# Substitutions in a minibinder designed against an archaeal glutaredoxin

The target was an archaeal protein of the glutaredoxin family, whose members typically carry out thiol–disulfide exchange at a CxxC motif. The site comprised the loop and helix around that motif, together with neighbouring loops, a short helical stretch and one strand. The starting binder was a three-helix miniprotein of 74 residues. All structures and binding effects described here were predicted by computation, not measured.

Target sequence (possibly one domain of the protein): MNVKAYTLSTCIYCMRFKQFMKAQGQEFEYVDVDLLAGDAREAVRRETESICSGCGYPIIVVGDMVIRGFDEPRLREVLGL

Starting binder sequence: SNQFGGEDYNEEELKAFIKTVLDRFKEESGEEVTVEAFVEWFLRRAREQEPGGDEDDFREFVEFIREFFDEINN

Computed backbone of the complex, before any changes:
Amino acid sequence: MNVKAYTLSTCIYCMRFKQFMKAQGQEFEYVDVDLLAGDAREAVRRETESICSGCGYPIIVVGDMVIRGFDEPRLREVLGL
Amino acid sequence: SNQFGGEDYNEEELKAFIKTVLDRFKEESGEEVTVEAFVEWFLRRAREQEPGGDEDDFREFVEFIREFFDEINN
């Protein structure tokens, strides 16, 4: 199942999410939005607002599902862990 | 215990993360920093960025900041 996350490099729940995925051996992609600049950052900001309006980080997309924040129980359920 | 979020952690990875956060604080402050100013900034930022976050989790991370600050800020 394809996992992509929108994260901040300075966010503790984003760090926990990344460590959780690595510990479970799950493949995933992420983008640290705070490290982007210019048009790339603005494009991602619009994308994340469309995916999850007013959400805090991380924003985790698993297939067509959106998980708001690092919800470990939900993430385990969705990934079959 | 070296646990964070209920799991063991690699101390070097935690220090690297704290260093990243400290570098962001230094960029915003523009001055030499104190651990007190850093902690206050971090808590404000954490609550803004992670509004559903658990205050106990933020405080636990603050304890790691205090433990490693002098080493990382050197």
């Amino acid at each position: 199942m394809n996992v992509k996350a929108y994260t901040l490099s300075t966010c503790i729940y984003c760090m926990r999410f990344k460590q959780f995925m690595k510990a479970q051996g799950q493949e995933f992609e992420y983008v640290d939005v705070d490290l982007l600049a210019g048009d790339a950052r603005e494009a991602v900001r619009r994308e994340t607002e469309s995916i999850c309006s007013g959400c805090g980080y991380p924003i985790i997309v698993v297939g067509d599902m959106v998980i708001r924040g690092f919800d470990e129980p939900r993430l385990r359920e969705v990934l079959g862990l | 215990s070296n646990q964070f979020g209920g799991e063991d952690y690699n101390e070097e990875e935690l220090k690297a993360f704290i260093k990243t956060v400290l570098d962001r604080f230094k960029e915003e402050s523009g001055e030499e920093v104190t651990v007190e100013a850093f902690v206050e900034w971090f808590l404000r930022r954490a609550r803004e960025q992670e509004p559903g976050g658990d205050e106990d989790d933020f405080r636990e991370f603050v304890e790691f900041i205090r433990e490693f600050f002098d080493e990382i800020n050197n």

Each trial made substitutions in the current lead, initially the starting binder, and was compared with it. Substituted positions always belong to the binder.

## Trial 1

V35L/E50G/G52F altered helix 2 and the loop after it. E50 had packed against target C11 and Y13 and hydrogen-bonded to the backbone of target I12; V35 and G52 had no steady contact. Predicted affinity was much lower, and no reliable complex emerged. Removing the glutamate side chain was a plausible cause, though its effect was not separated from the others.

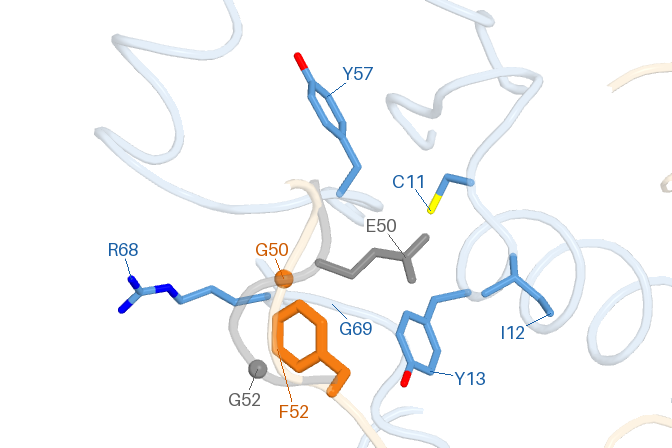
E50G and G52F near target C11, I12, Y13 and R68, with old side chains in gray, new ones in orange and target residues in blue. The close-ups each come from a single predicted structure, whose polar contacts are dashed; the text counts only contacts that most of the models share.

## Trial 2

In F17L/P51M/I65M, the helix 1 residue F17 had covered target T10, C11, I12 and M15, loop residue P51 had grazed target G56, and I65 in helix 3 had no stable contact. The variant had far lower predicted affinity. It could not be placed with confidence, leaving the responsible substitution unidentified.

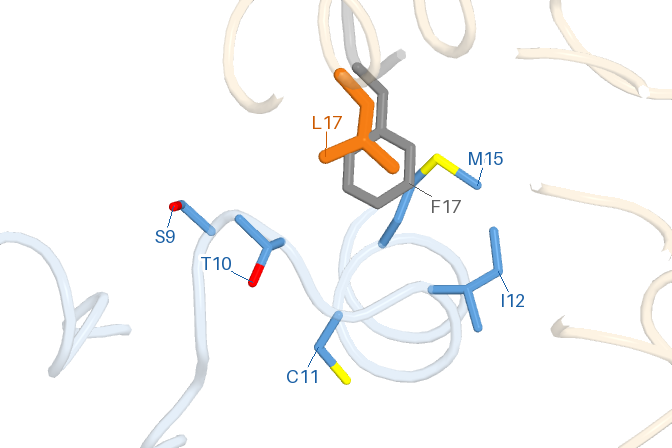
F17L beside target T10, C11, I12 and M15.

## Trial 3

V21I added a methylene group to a helix 1 residue that rested on target T10. Predicted affinity was essentially unchanged, and the starting binder was retained. Isoleucine kept that contact, while binder T20 lost its packing on target S9. The position apparently accommodated either β-branched side chain.

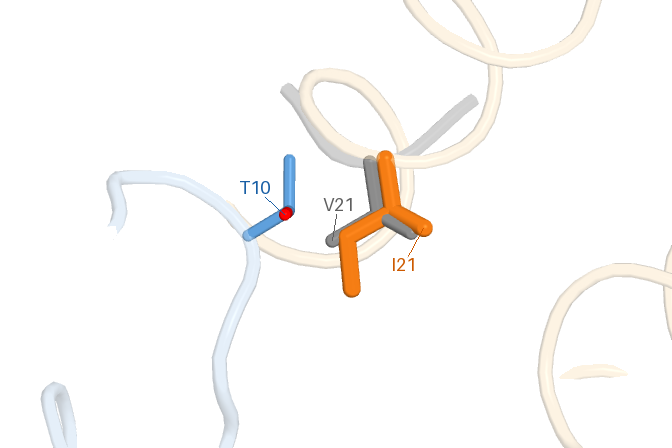
V21I next to target T10.

## Trial 4

F17L/E50R/E60I replaced the ring over target T10, C11, I12 and M15, the glutamate bonded to the target I12 backbone, and a helix 3 residue that only brushed target R16. A much lower predicted affinity resulted, with no dependable binding pose. Two well-connected residues had changed together, and either might have accounted for it.

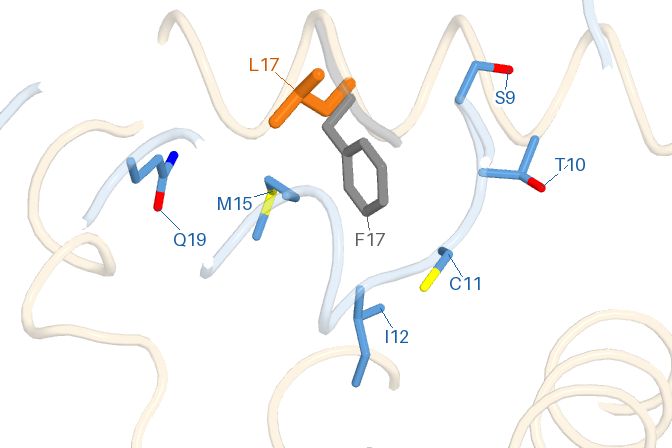
F17L superposed on the earlier pose, near target T10, C11, I12 and M15.

## Trial 5

F17Y/R24M/E50D changed the same ring and glutamate, along with R24 in helix 1. R24 had packed on target T10 and held target D34 by a salt bridge and a backbone hydrogen bond. Predicted affinity was far lower, and the binder's placement was uncertain. Methionine cannot form a salt bridge, aspartate has a shorter reach and tyrosine adds a polar hydroxyl; any of these could have contributed.

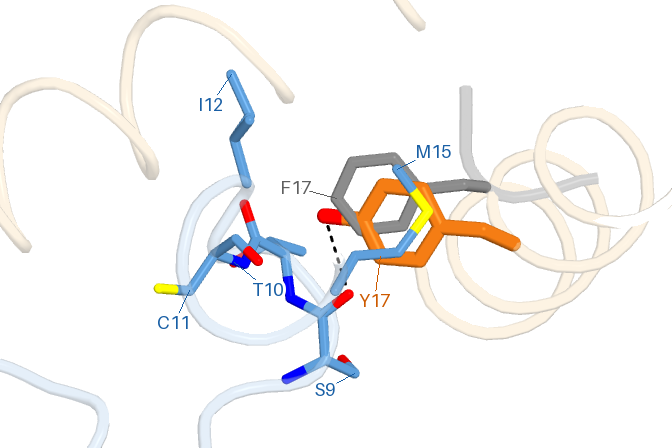
F17Y beside target T10, C11, I12 and M15.

## Trial 6

E7Y/E13L/D57S removed three acidic side chains. In helix 1, E7 had lain near the like-charged target E72, and E13 had skimmed target Q19. D57, in helix 3, had packed on target Y13 and R16, with a hydrogen bond to the former and a salt bridge to the latter.

The predicted affinity was lower. Y7 packed on target F20 and A23, and L13 on target Q19 and K22, but S57 made only a hydrogen bond to target R16. The added peripheral packing may not have repaid the loss of the aspartate's interactions.

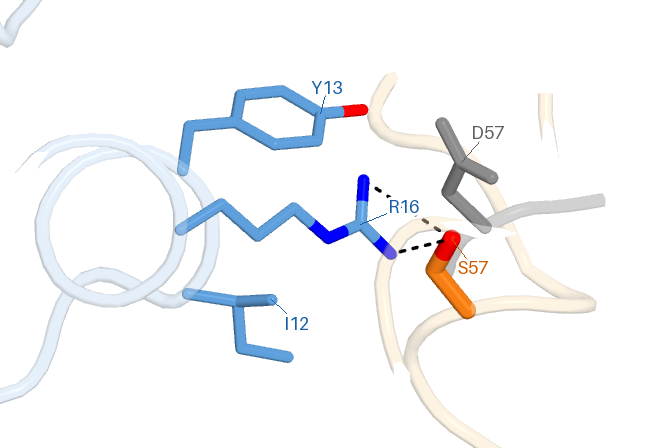
D57S near target I12, Y13 and R16.

## Trial 7

Q3H/G30T/G52T involved three loop residues, none in steady contact with the target. Predicted affinity was much higher, and the variant became the current lead.

H3 and T30 made no lasting contact, whereas T52 packed on target R68. Nearby, binder E50 gained a hydrogen bond to the target Y13 backbone and binder P51 settled on target G56, although binder T20 left target S9. Threonine is less flexible than glycine and may have steadied this loop, but no substitution was tested alone.

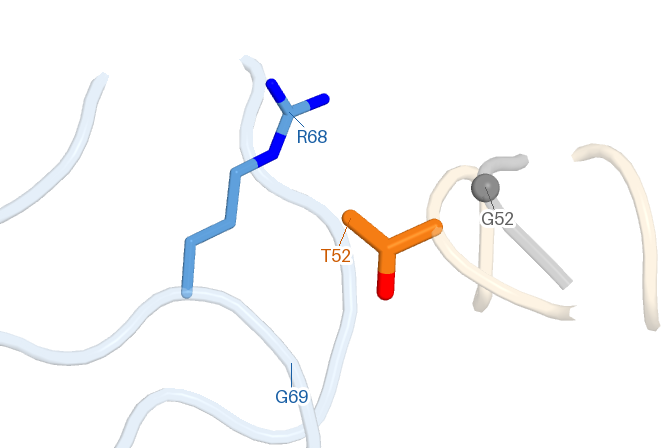
G52T near target R68 and G69.

## Trial 8

R24M/P51R/D54Y replaced the arginine on target T10 and D34, the proline on target C55 and G56, and a loop aspartate whose backbone hydrogen-bonded to target Y13. The outcome was a far lower predicted affinity, without a trustworthy pose. Loss of the salt bridge to target D34 and distortion of the loop were both possible explanations.

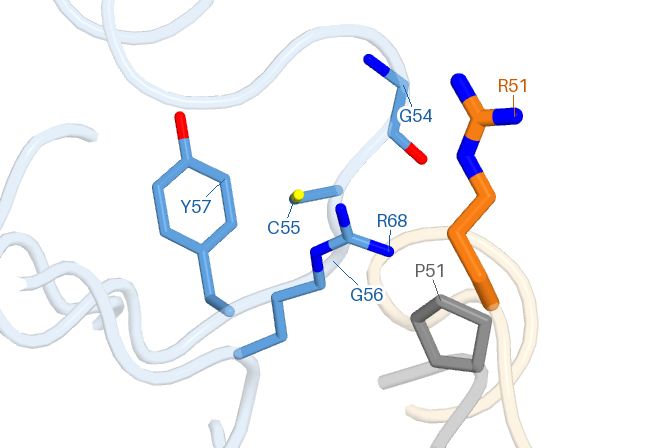
P51R near target C55, G56 and Y57.

## Trial 9

F17L alone exchanged the ring on target T10, C11, I12 and M15 for a smaller aliphatic group. Predicted affinity was much lower. The binder shifted, leaving L17 on target M15 and K18 and pulling binder F4 away from target I12, M15 and R16. In this background, leucine seemed insufficient to hold helix 1 in place.

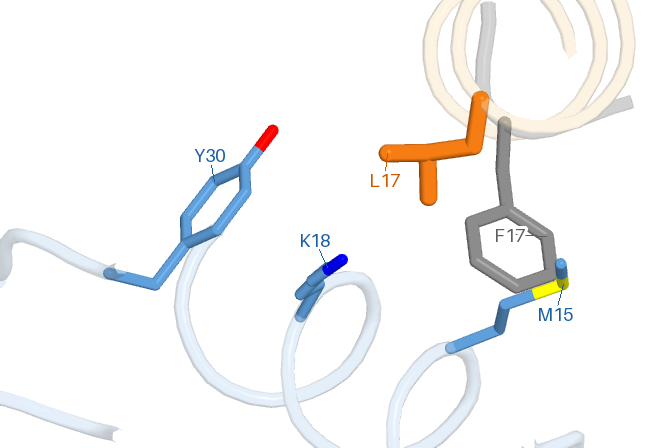
F17L near target M15 and K18, with the old binder superposed.

## Trial 10

Before E50R/T52E/D57E, E50 had bonded to the backbone of target I12 and Y13, T52 had rested on target R68, and D57 had engaged target Y13 and R16. This combination gave far lower predicted affinity.

R50 bonded instead to the backbone of target G54 and Y57. E52 formed a salt bridge with target R68, and E57 kept the bridge to target R16 but lost target Y13. The new polar contacts probably could not replace those given up around target I12 and Y13.

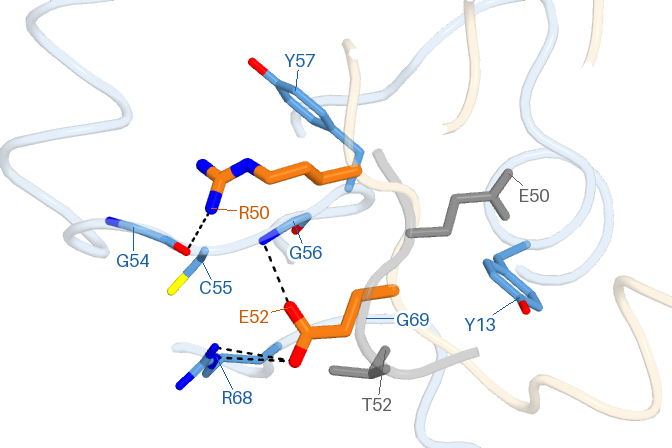
T52E and E50R near target Y13, G54, G56, Y57 and R68.

## Trial 11

T52D put a negative charge on the loop residue that packed against target R68. Predicted affinity came out lower. D52 did form a salt bridge with that arginine, but binder E50 lost its hydrogen bonds to the target I12 and Y13 backbone, and binder P51 left target G56. The ion pair apparently came at the expense of the loop's fit.

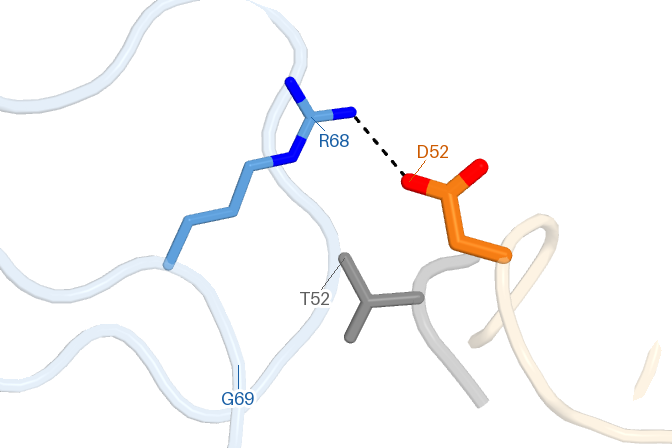
T52D near target R68 and G69.

## Trial 12

Y9R/F17M/D57E altered the helix 1 tyrosine on target M15 and Q19, the ring over target T10, C11, I12 and M15, and the aspartate facing target Y13 and R16. Predicted affinity was far below that of the current lead.

The binder moved: R9 had no steady partner, M17 lay on target M15 and K18, and E57 held only target R16. The resemblance to trial 9 suggested a role for the missing ring, without isolating it.

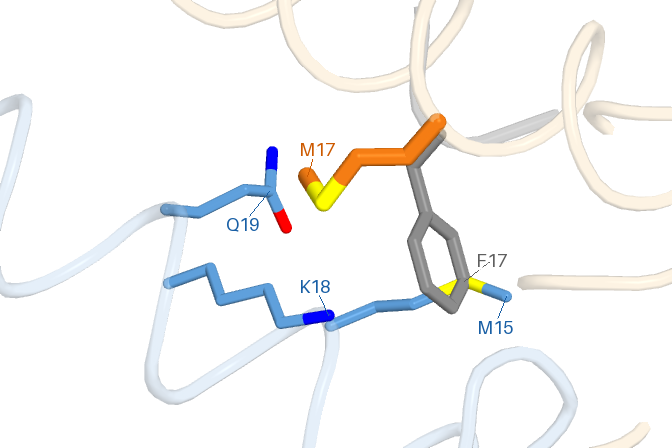
F17M near target M15, K18 and Q19, with the old binder superposed.

## Trial 13

In G5V/E13P/P51M, G5 and E13 had only glanced against target R16 and Q19, respectively, while P51 had packed on target C55 and G56. The variant's predicted affinity was much lower.

In a shifted pose, V5 and P13 had no stable contacts, and M51 took the place of binder E50 against target C11. Removing proline from the loop or introducing it into helix 1 could each have disturbed the backbone.

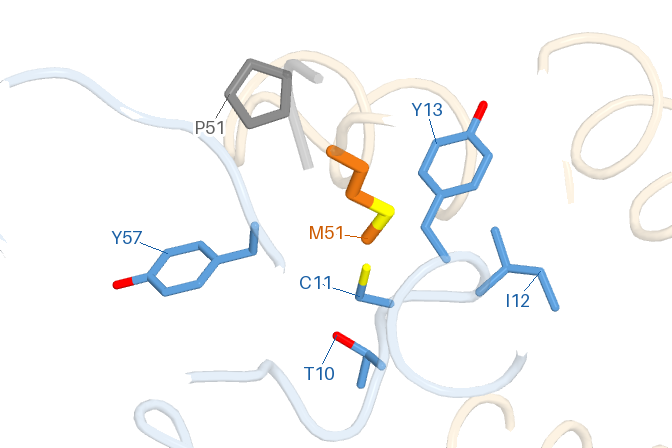
P51M near target C11, I12 and Y13, with the old binder superposed.

## Trial 14

E50R alone reversed the charge of the residue that packed on target C11, I12 and Y13 and bonded to the backbone of the latter two. Predicted affinity was far lower, and no credible pose was obtained. Those target residues begin a helix, where exposed backbone NH groups and a partial positive charge suit a carboxylate. Arginine, a cationic hydrogen-bond donor, presumably could not cap the helix in the same way.

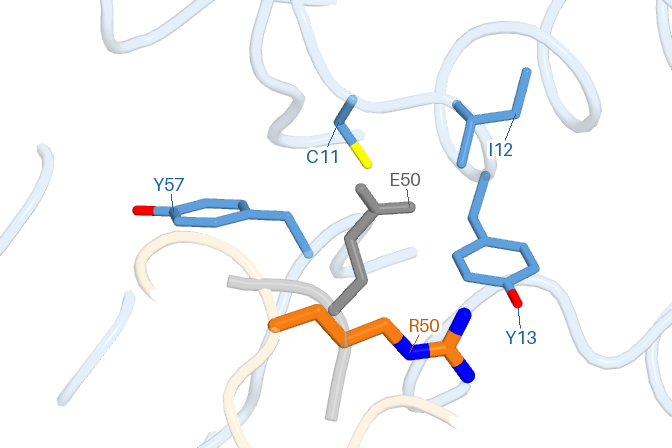
E50R beside target C11, I12 and Y13.

## Trial 15

F17L/R24Y/E50K replaced the ring over target T10, C11, I12 and M15, the salt bridge to target D34 and the helix-capping glutamate. Much lower predicted affinity followed. The binder was displaced, with L17 on target M15 and K18, Y24 on target L35, and K50 without a steady contact. This was consistent with trials 9 and 14, but left the effect of R24Y unresolved.

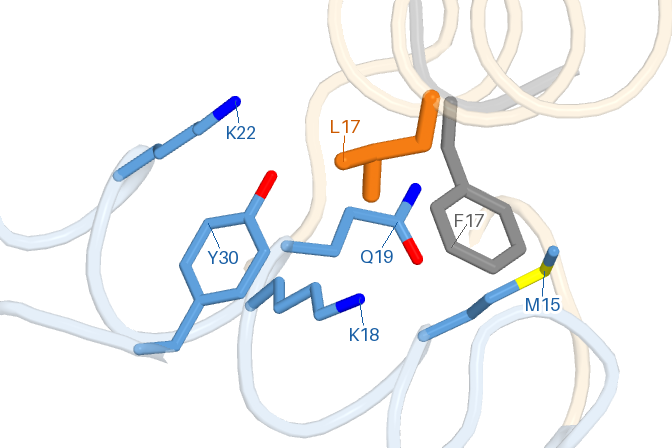
F17L near target M15, K18 and Q19, with the old binder superposed.

## Trial 16

V21I again enlarged the valine on target T10, now in the Q3H/G30T/G52T background. Predicted affinity was higher, and this design became the current lead. I21 remained on target T10, and binder R24 gained a hydrogen bond to target S9. A snugger fit of helix 1 may have helped, though the contacts did not clearly explain the difference from trial 3.

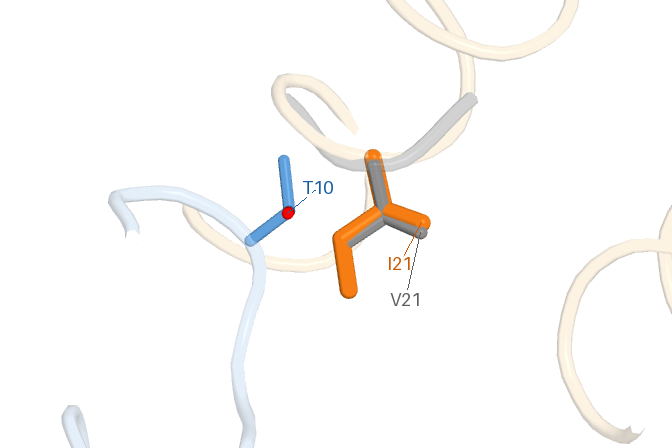
V21I against target T10.

## Trial 17

E13P/E50R/D54P changed a residue at the fringe of target Q19, the glutamate capping target I12 and Y13, and the aspartate whose backbone bonded to target Y13. Predicted affinity was lower by a wide margin.

P13 still grazed target Q19, and P54 kept the backbone bond and packed on target Y13. R50 touched target Y13 but made no capping bonds, the likeliest cause given trial 14.

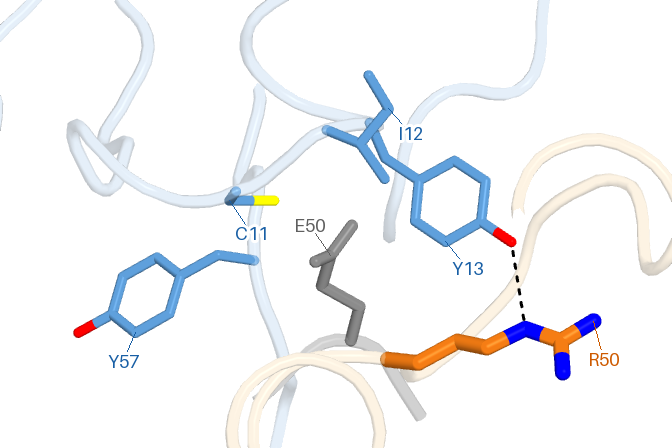
E50R near target C11, I12 and Y13.

## Trial 18

F17L again removed the ring from target T10, C11, I12 and M15, this time with I21 one helical turn away. Predicted affinity stayed about the same, and the current lead kept F17.

L17 remained on target T10, I12 and M15. Binder Y9 gained contact with target R16 and binder T20 with target S9, while binder R24 lost its bond to target S9. Because only V21I distinguished this variant from that of trial 9, the bulkier isoleucine may have compensated for the smaller leucine.

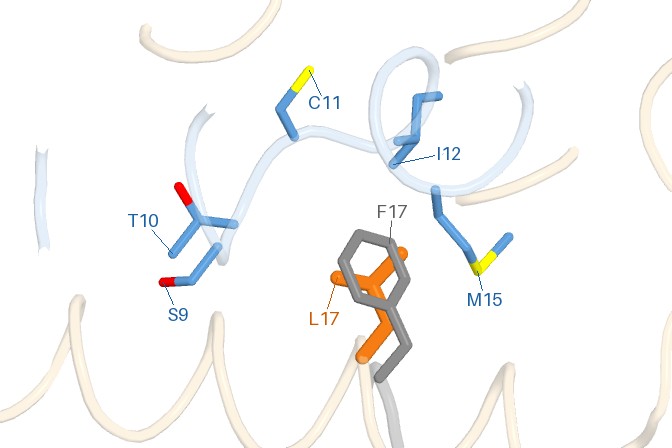
F17L beside target T10, C11, I12 and M15.

## Trial 19

P51M alone replaced the loop proline lying on target C55 and G56. The result was a much lower predicted affinity. The pose changed, M51 moved onto target C11, and binder E50 lost both that contact and its capping hydrogen bonds. Proline's constrained backbone had probably kept the neighbouring glutamate aimed at the target helix.

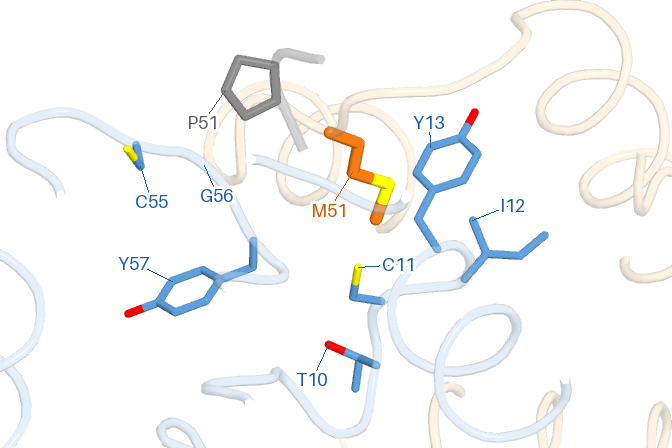
P51M near target C11, Y13, C55 and G56.

## Final design and what the predictions favored

The best design was that of trial 16, carrying Q3H/V21I/G30T/G52T. Its interface was modelled with confidence, and its predicted affinity was much higher than that of the starting binder.

Final binder sequence: SNHFGGEDYNEEELKAFIKTILDRFKEESTEEVTVEAFVEWFLRRAREQEPTGDEDDFREFVEFIREFFDEINN

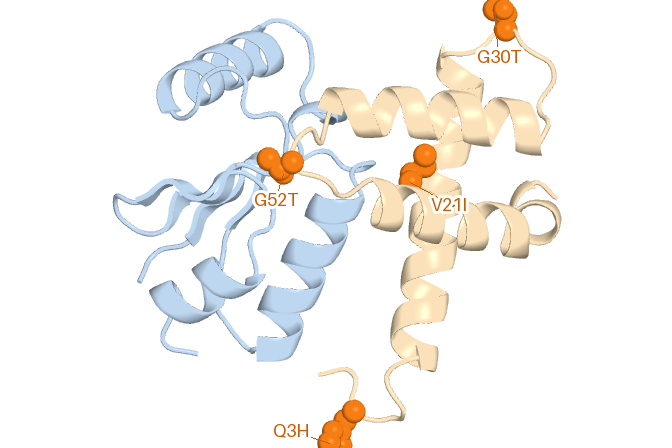
The final complex, with the target in pale blue, the binder in pale orange and side chains that differ from the start as orange spheres.

Above all, the predictions favored a binder loop that capped the helix beginning at target I12 and Y13. This called for glutamate at binder position 50 and a rigid proline at 51, against target C55 and G56. At 52, neutral threonine on target R68 was preferred to aspartate.

They also favored hydrophobic cover for target T10, C11, I12 and M15, supplied by binder F17 and I21, with binder F42, F58 and F61 gathered on target I12. Leucine at 17 was tolerated only alongside I21. At the edges, the final design paired binder R24 with target D34 and binder D57 with target Y13 and R16, although neither position was varied alone.

The changes to avoid, according to these predictions, were a positive charge at binder position 50, loss of the proline at 51, less bulk at 17 without support from 21, and new salt bridges gained at the cost of the helix cap.